A surface rich in methionine offers a binder flexible, greasy side chains but few fixed points to hold. The site on this CopC domain-containing protein from Sphingomonas posed that problem, consisting mostly of loops with a few basic residues among the methionines. The binder was a nanobody, numbered here sequentially along its chain. Every structure, and every gain, loss or lack of change in binding, was a computational estimate rather than a measurement.

Target: MRRLILSSAAAMLIAAPAFAHPDLVSSTPAADATVAPTNRVEITFSDKLTAQSVGATLEMVDMPGMRMAAPMKMKAATSVSTDGMTLIATTSKPLPKGTYKLTYHVASADTHGVDGDLAFTVQ

Starting nanobody: DVQLVESGGGVVQPGGSLRLSCVASGYAVSKMAIGWYRQAPGKEREKVAHINPDGYTGYADSAKGRFTISRDESKNTVYLQMNSLRPEDTAAYYCRAFNFEEIRFYWGQGTLVTVSS

Folding the sequences together gives this model.
């Protein structure tokens, strides 16, 4: 009786160099979350961001008792965290009750930009 | 700063009509969400009607079919036309604006409406 030794040869996949794309890792508020009033939206990415290549637009989509047919732009300042991993959008005052959408563009070094959005509710 | 000044309140008999005006200064009424609120003695303030920048209007059930909100951008004014007035419409009426750029609510000082039976 010959013992069959199954050697699992781990194929070393030599990965071709890939440009890192900043993927969304987490956010505060979380996507589709309901939160208390806040003046800050943070999105953390898988790669360091190029601060000169980031942007965000915050919109109010709806407000209780004030049904809206189209989103309204709100004033928000955009920055990148000290470690380069987090897009930060801030408003001058806590957001009132309503539904919101942050639309963003981010890029890392030597990559094309990535567009995305984040929706949340303030109650 | 935005300022809101209400006018047009007064004493009217049941079934009568009044038109309230809310004149805004410091910002265009077409760029704010503007509403009328009322407070009767001993009661909580309640929404009556609103108009949004896109022209969408909404009404409380107590106002539907009797009240009409409108906007005159050339006069920077929002109106509330109140028809078929009832004693229960007796209240102080307040204009409220929300400025989306500033993230700020503004209130007027109110105008009194008395519907005498």
């Amino acid at each position: 009786m010959r013992r069959l030794i199954l050697s699992s040869a781990a194929a070393m996949l030599i990965a071709a160099p890939a440009f890192a794309h900043p993927d969304l890792v987490s956010s505060t508020p979380a996507a589709d979350a309901t939160v208390a009033p806040t003046n800050r939206v943070e999105i953390t990415f898988s790669d360091k961001l190029t601060a000169q290549s980031v942007g965000a637009t915050l919109e109010m989509v709806d407000m209780p008792g004030m049904r809206m047919a189209a989103p309204m732009k709100m004033k928000a300042a955009t920055s990148v965290s000290t470690d380069g991993m987090t897009l930060i959008a801030t408003t001058s005052k806590p957001l009132p009750k309503g539904t919101y959408k942050l639309t963003y563009h981010v890029a890392s070094a030597d990559t094309h930009g990535v567009d995305g959005d984040l929706a949340f509710t303030v109650q | 700063d935005v300022q809101l000044v209400e006018s047009g309140g007064g004493v009217v008999q049941p079934g009568g009509s009044l038109r309230l005006s809310c004149v805004a200064s410091g910002y265009a009424v077409s760029k704010m969400a503007i509403g009328w609120y009322r407070q009767a003695p001993g009661k909580e303030r309640e929404k009556v009607a609103h108009i949004n920048p896109d022209g969408y209007t909404g009404y409380a059930d107590s106002a539907k079919g009797r009240f009409t909100i409108s906007r005159d951008e050339s006069k920077n004014t929002v109106y509330l036309q109140m028809n078929s007035l009832r004693p229960e419409d007796t209240a102080a009426y307040y204009c409220r604006a929300f400025n989306f750029e500033e993230i700020r609510f503004y209130w007027g000082q109110g105008t009194l409406v008395t519907v005498s039976s």

Each step edited the nanobody and was compared with the incumbent, the best design so far.

## Step 1: Asn52Leu + Ile103Phe

Asn52 in CDR2 hydrogen-bonded to the backbone of target Arg67, while Ile103 in CDR3 lay against target Met74, Thr91 and Lys93. The variant was predicted to bind far more weakly. No reliable complex emerged. Leucine cannot make that side-chain bond, and phenylalanine may have been too bulky.

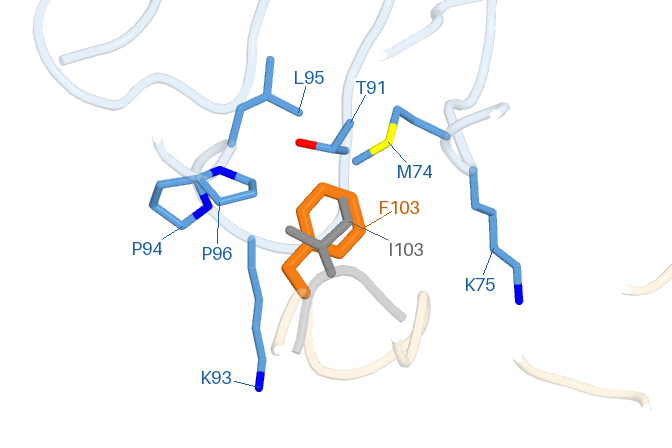
Ile103Phe near target Met74, Thr91 and Lys93, with the old side chain gray, the new orange and the target blue. Dashes in these pictures mark polar contacts in a single prediction; the description keeps to bonds found in a majority of the models.

## Step 2: Asn52Asp + Phe98Val

Asn52 held the target's Arg67 backbone, and Phe98 in CDR3 rested on target Met60, Met63 and Pro96. These edits were predicted to diminish binding sharply. The pose became uncertain, perhaps because valine could not span that nonpolar patch.

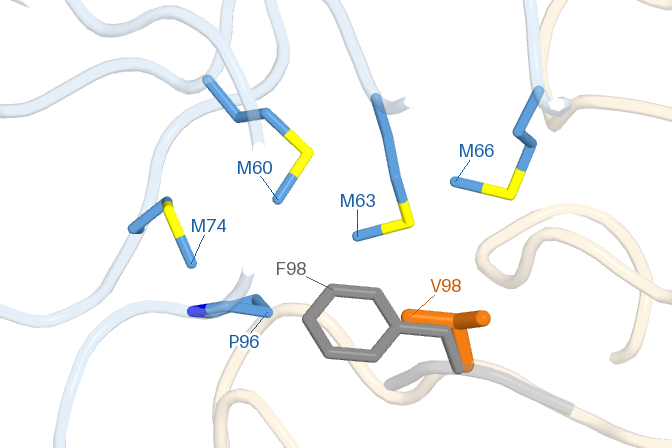
Phe98Val, overlaid on the incumbent's pose, with target Met60, Met63 and Pro96.

## Step 3: His50Trp + Asp54Ile

In CDR2, His50 leaned on target Met66 and Asp54 grazed target Ala69 and Ala70. The result was expected to be a much weaker binder. It had no dependable pose; the larger tryptophan may have crowded the target loop.

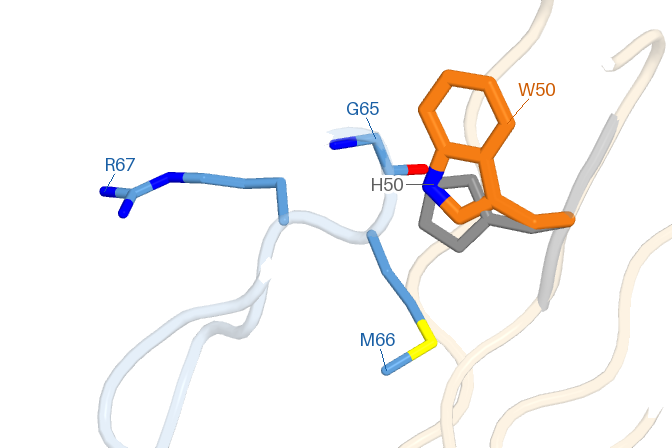
His50Trp, overlaid on the incumbent's pose, with target Gly65, Met66 and Arg67.

## Step 4: Ala33Ser + Tyr56Ser

Ala33 in CDR1 touched target Met66, and Tyr56 in CDR2 lay along target Arg67. The pair was predicted to diminish binding greatly. No placement was convincing. Aromatic rings pack well against arginine, so losing tyrosine was a plausible cost.

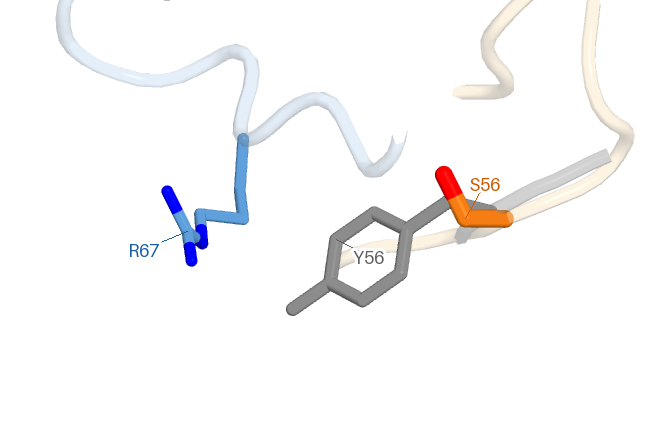
Tyr56Ser, overlaid on the incumbent's pose, with target Arg67.

## Step 5: His50Phe + Asn52Trp

His50 contacted target Met66, beside Asn52's bond to the target's Arg67 backbone. Binding was predicted to be far weaker. The complex could not be modelled with confidence, possibly because two large rings had replaced polar groups close to the loop's backbone.

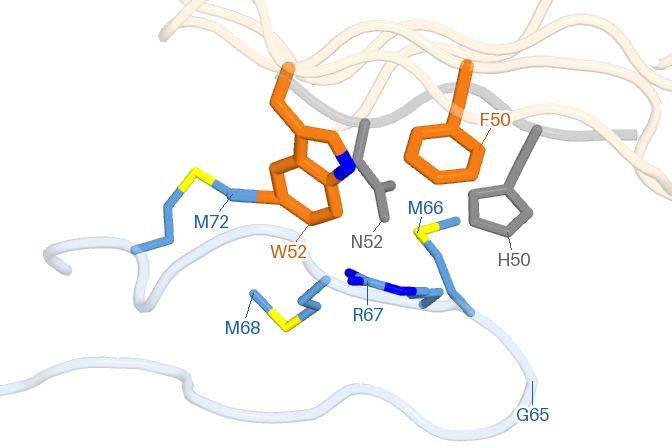
His50Phe + Asn52Trp with target Met66, Arg67 and Met68.

## Step 6: Phe100Tyr + Phe105Trp

In CDR3, Phe100 met target Met72, and Phe105 covered target Met63 and Pro96. This variant was expected to be a far weaker binder. Its pose was unreliable although both positions stayed aromatic, and the contacts gave no clear explanation.

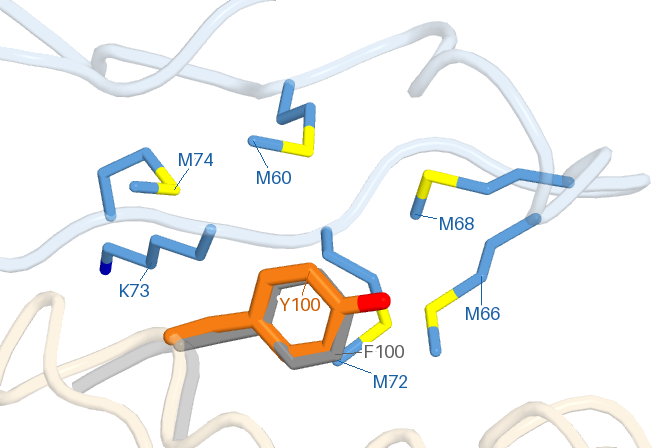
Phe100Tyr among target Met60, Met68, Met72 and Met74.

## Step 7: Asn52Gly + Phe105Leu

Asn52 bonded to the target's Arg67 backbone, while Phe105 sat over target Met63 and Pro96. The edits were predicted to diminish binding severely. No trustworthy pose remained. Glycine may have loosened CDR2, and leucine offered less surface than a ring.

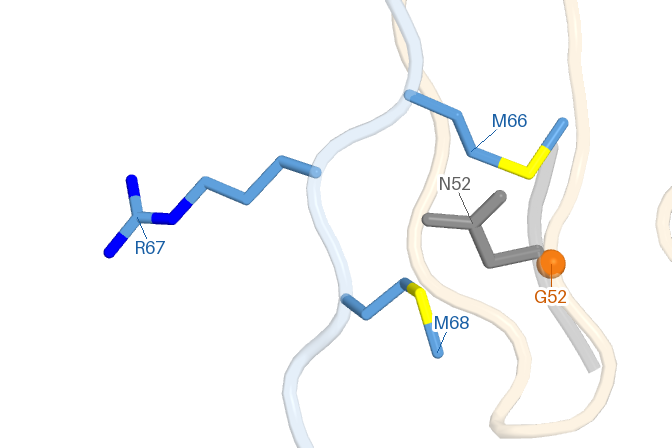
Asn52Gly with target Met66, Arg67 and Met68.

## Step 8: Arg104Asp + Phe105Trp

Arg104 in CDR3 placed a positive charge near target Lys93, and Phe105 contacted target Met63 and Pro96. The pair was predicted to boost binding and became the incumbent.

Asp104 formed a salt bridge with the target's Lys93. Trp105 lay against target Met63 and Met66, and Phe100 gained contact with target Met74. Turning repulsion into attraction probably helped, though neither edit was tested alone.

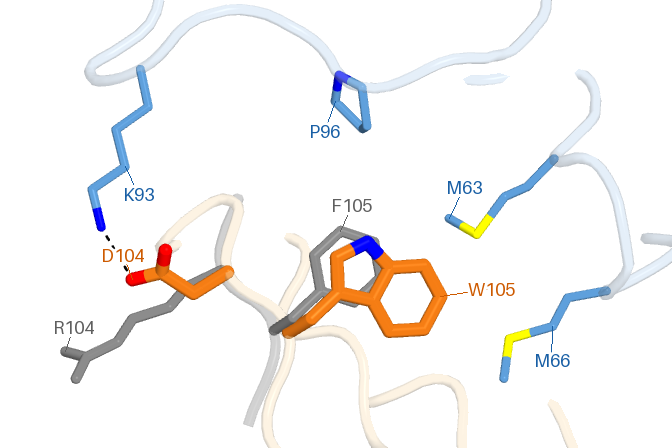
Arg104Asp + Phe105Trp with target Met63, Met66, Lys93 and Pro96.

## Step 9: Asn52Ser + Glu102Asp

Asn52 retained its bond to the target's Arg67 backbone, while Glu102 in CDR3 only brushed target Ser92 and Lys93. Predicted binding was essentially unchanged, and the incumbent stayed.

Ser52 touched target Met66, Asp102 remained peripheral, and Asp54 gained hydrogen bonds to the backbone of target Ala69 and Ala70. However, Lys47 and His50 lost their bonds to the target backbone, and Phe98 left target Met60. Gains and losses apparently balanced.

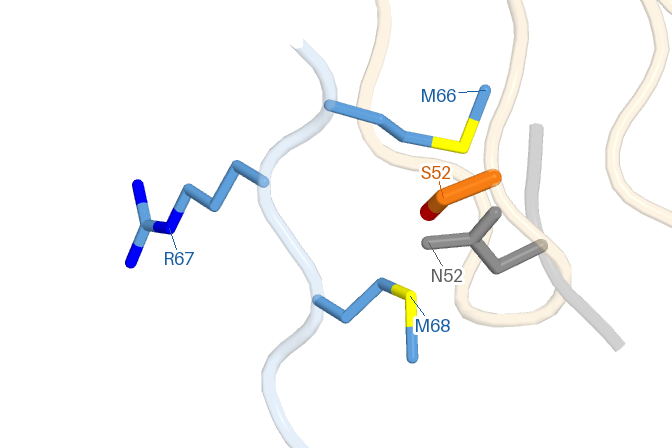
Asn52Ser with target Met66, Arg67 and Met68.

## Step 10: Tyr56His + Ile103Tyr

Tyr56 now rested on target Arg67 and Ala69, and Ile103 on target Met74, Thr91 and Lys93. The variant was predicted to bind much more weakly. It lacked a credible pose. Histidine offered less packing surface, and a ring at 103 may again have fitted poorly.

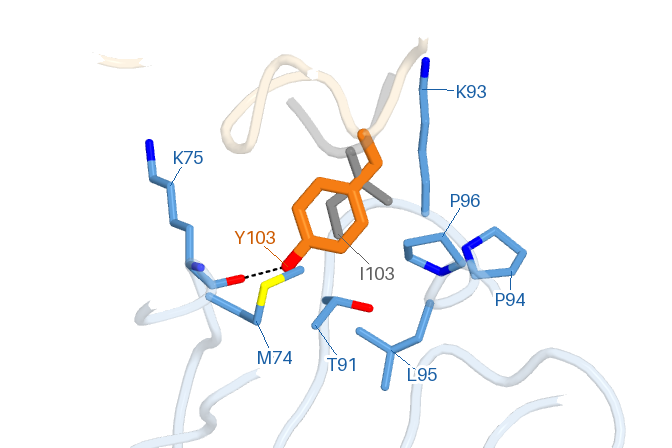
Ile103Tyr with target Met74, Thr91 and Lys93.

## Step 11: Asp54Trp + Phe100Tyr

Asp54 skimmed target Ala69 and Ala70, while Phe100 nestled among target Met68, Met72 and Met74. The result was expected to be a weaker binder.

Trp54 spread over target Met68, Ala69, Ala70 and Met72, and Tyr100 contacted target Met60 and Met72. Glu101 and Glu102 both engaged target Lys75. Yet Lys47 and His50 lost their bonds to the target backbone, and Phe98 left target Met60. Step 9 had tolerated those same losses, so a hydroxyl among methionines was a possible culprit, consistent with step 6.

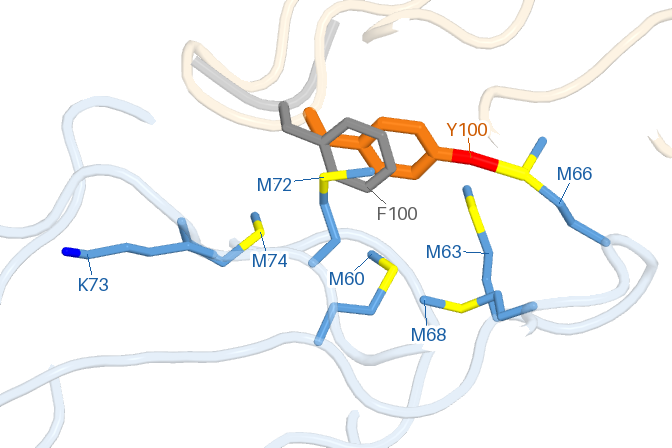
Phe100Tyr with target Met60, Met68, Met72 and Met74.

## Step 12: Phe98Met + Trp105Gly

Phe98 contacted target Met60, Met63 and Pro96, and Trp105 covered target Met63 and Met66. These edits were predicted to diminish binding drastically. No firm pose was found, probably because both rings around the target's Met63 were gone.

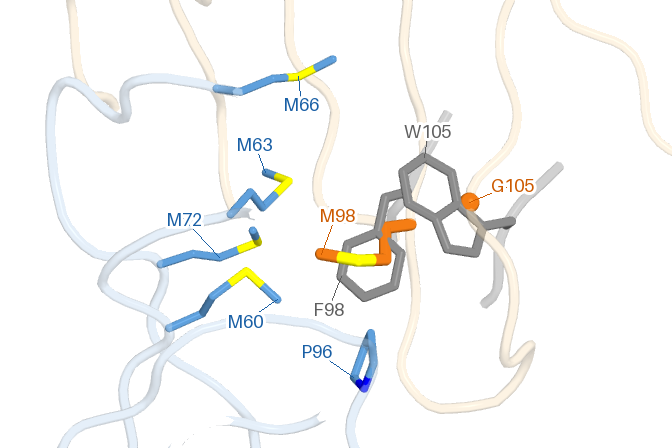
Phe98Met + Trp105Gly with target Met60, Met63, Met66 and Pro96.

## Step 13: Ala33Lys + Ile103Glu

Ala33 now scarcely reached target Met66, while Ile103 sat against target Met74, Thr91 and Lys93. The design was expected to be a far weaker binder. Its placement was uncertain. Both edits put charges beside methionines, where shedding water would likely be costly.

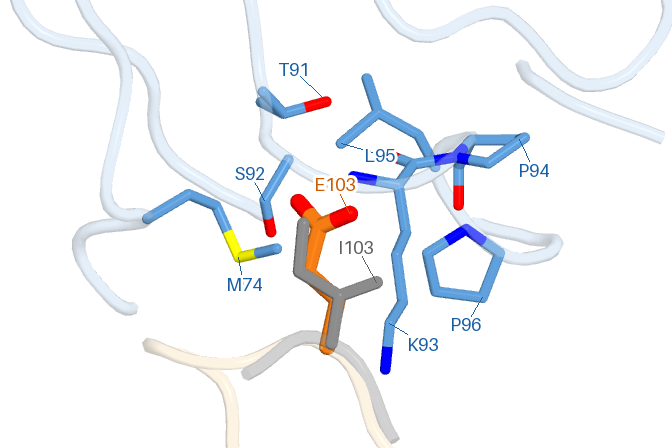
Ile103Glu, overlaid on the incumbent's pose, with target Met74, Thr91 and Lys93.

## Step 14: Ala33Gln + Asn52Ser

Ala33 made only glancing contact with target Met66, and Asn52 bonded to the target's Arg67 backbone. The variant was predicted to bind far more tightly and became the incumbent.

Gln33 reached target Met63, Met66 and Met68 and hydrogen-bonded to the Met66 backbone. Ser52 touched target Met68, Asp54 drew against target Ala69 and bonded to the Ala70 backbone, and Phe100 took over target Met60 from Phe98. Glutamine probably suited the loop by combining reach with a neutral, polar tip. Step 9 had included Ser52 without benefit, which pointed toward Gln33, although the two may have cooperated.

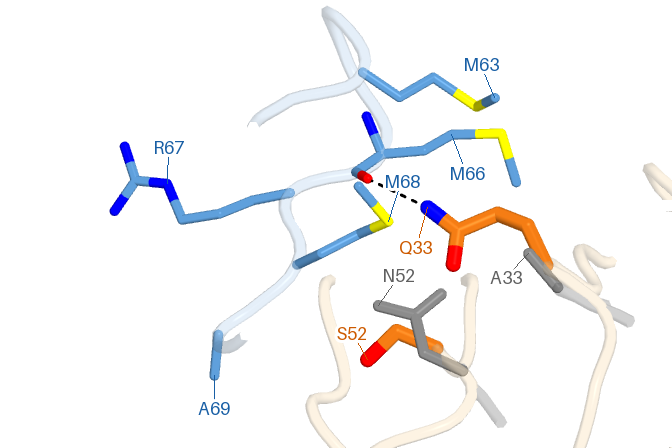
Ala33Gln + Asn52Ser with target Met63, Met66, Arg67 and Met68.

## Step 15: Tyr56Arg + Ile103Thr

Tyr56 lay on target Arg67 and Ala69, and Ile103 on target Met74, Thr91 and Lys93. The pair was predicted to diminish binding steeply. No pose could be trusted. Arginine may have repelled the target's Arg67, while threonine supplied less nonpolar surface than isoleucine.

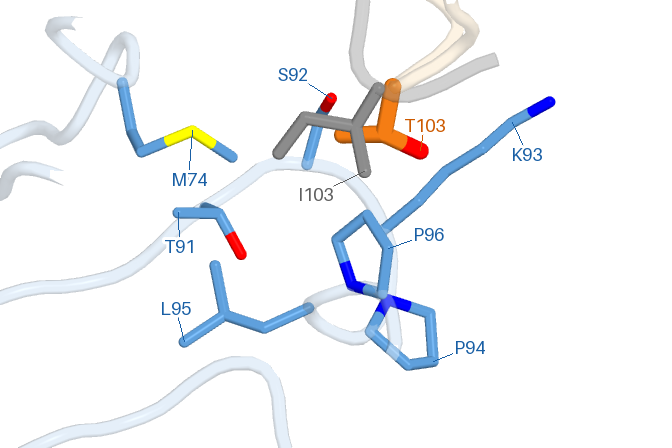
Ile103Thr with target Met74, Thr91 and Lys93.

## Step 16: Gln33Tyr + Tyr56Ser

Gln33 touched target Met63, Met66 and Met68 and bonded to the Met66 backbone, while Tyr56 covered target Arg67 and Ala69. This design was predicted to bind much more weakly.

Tyr33 touched only target Met66, and Ser56 made no lasting contact. Ser52 and Phe100 both lost target Met68, and Asp54 lost its bond to target Ala70. The grip on the loop seemed to have loosened at several points.

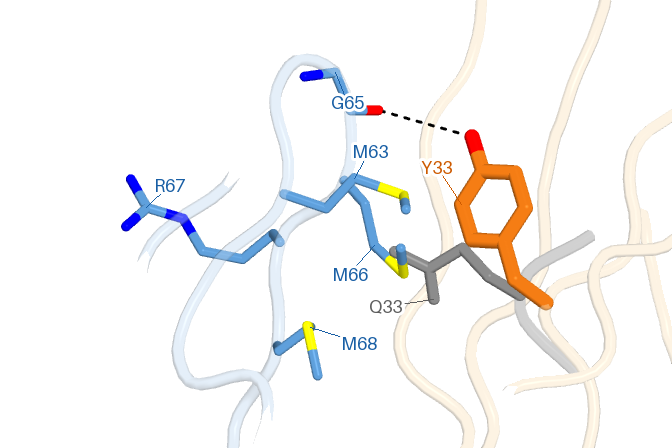
Gln33Tyr with target Met63, Met66 and Met68.

## What the target asks of a binder

The best design came from step 14 and carried Ala33Gln + Asn52Ser + Arg104Asp + Phe105Trp. It was predicted to bind far more tightly than the start, with moderate confidence in its interface.

Final nanobody: DVQLVESGGGVVQPGGSLRLSCVASGYAVSKMQIGWYRQAPGKEREKVAHISPDGYTGYADSAKGRFTISRDESKNTVYLQMNSLRPEDTAAYYCRAFNFEEIDWYWGQGTLVTVSS

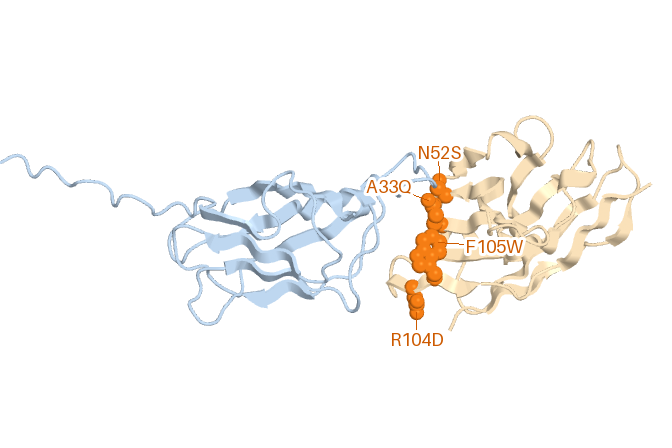
The final complex, with the target pale blue, the nanobody pale orange and the changed side chains as orange spheres.

The predictions favored aromatic side chains against the target's methionines: Phe98 and Trp105 around target Met63, and Phe100 among target Met60, Met68, Met72 and Met74. They also favored aliphatic Ile103 against target Met74, an acid at 104 facing target Lys93, and Tyr56 along target Arg67. Polar groups on Gln33, Lys47, His50 and Asp54 held the backbone of the target's Gly65 to Ala70 loop, with small Ser52 alongside.

Because edits came in pairs, the individual warnings remained inferences. The predictions disfavored shrinking the rings at 56, 98 or 105, adding a hydroxyl at 100, enlarging 50 or 52, replacing Ile103, and placing positive charge beside the target's Arg67 or Lys93.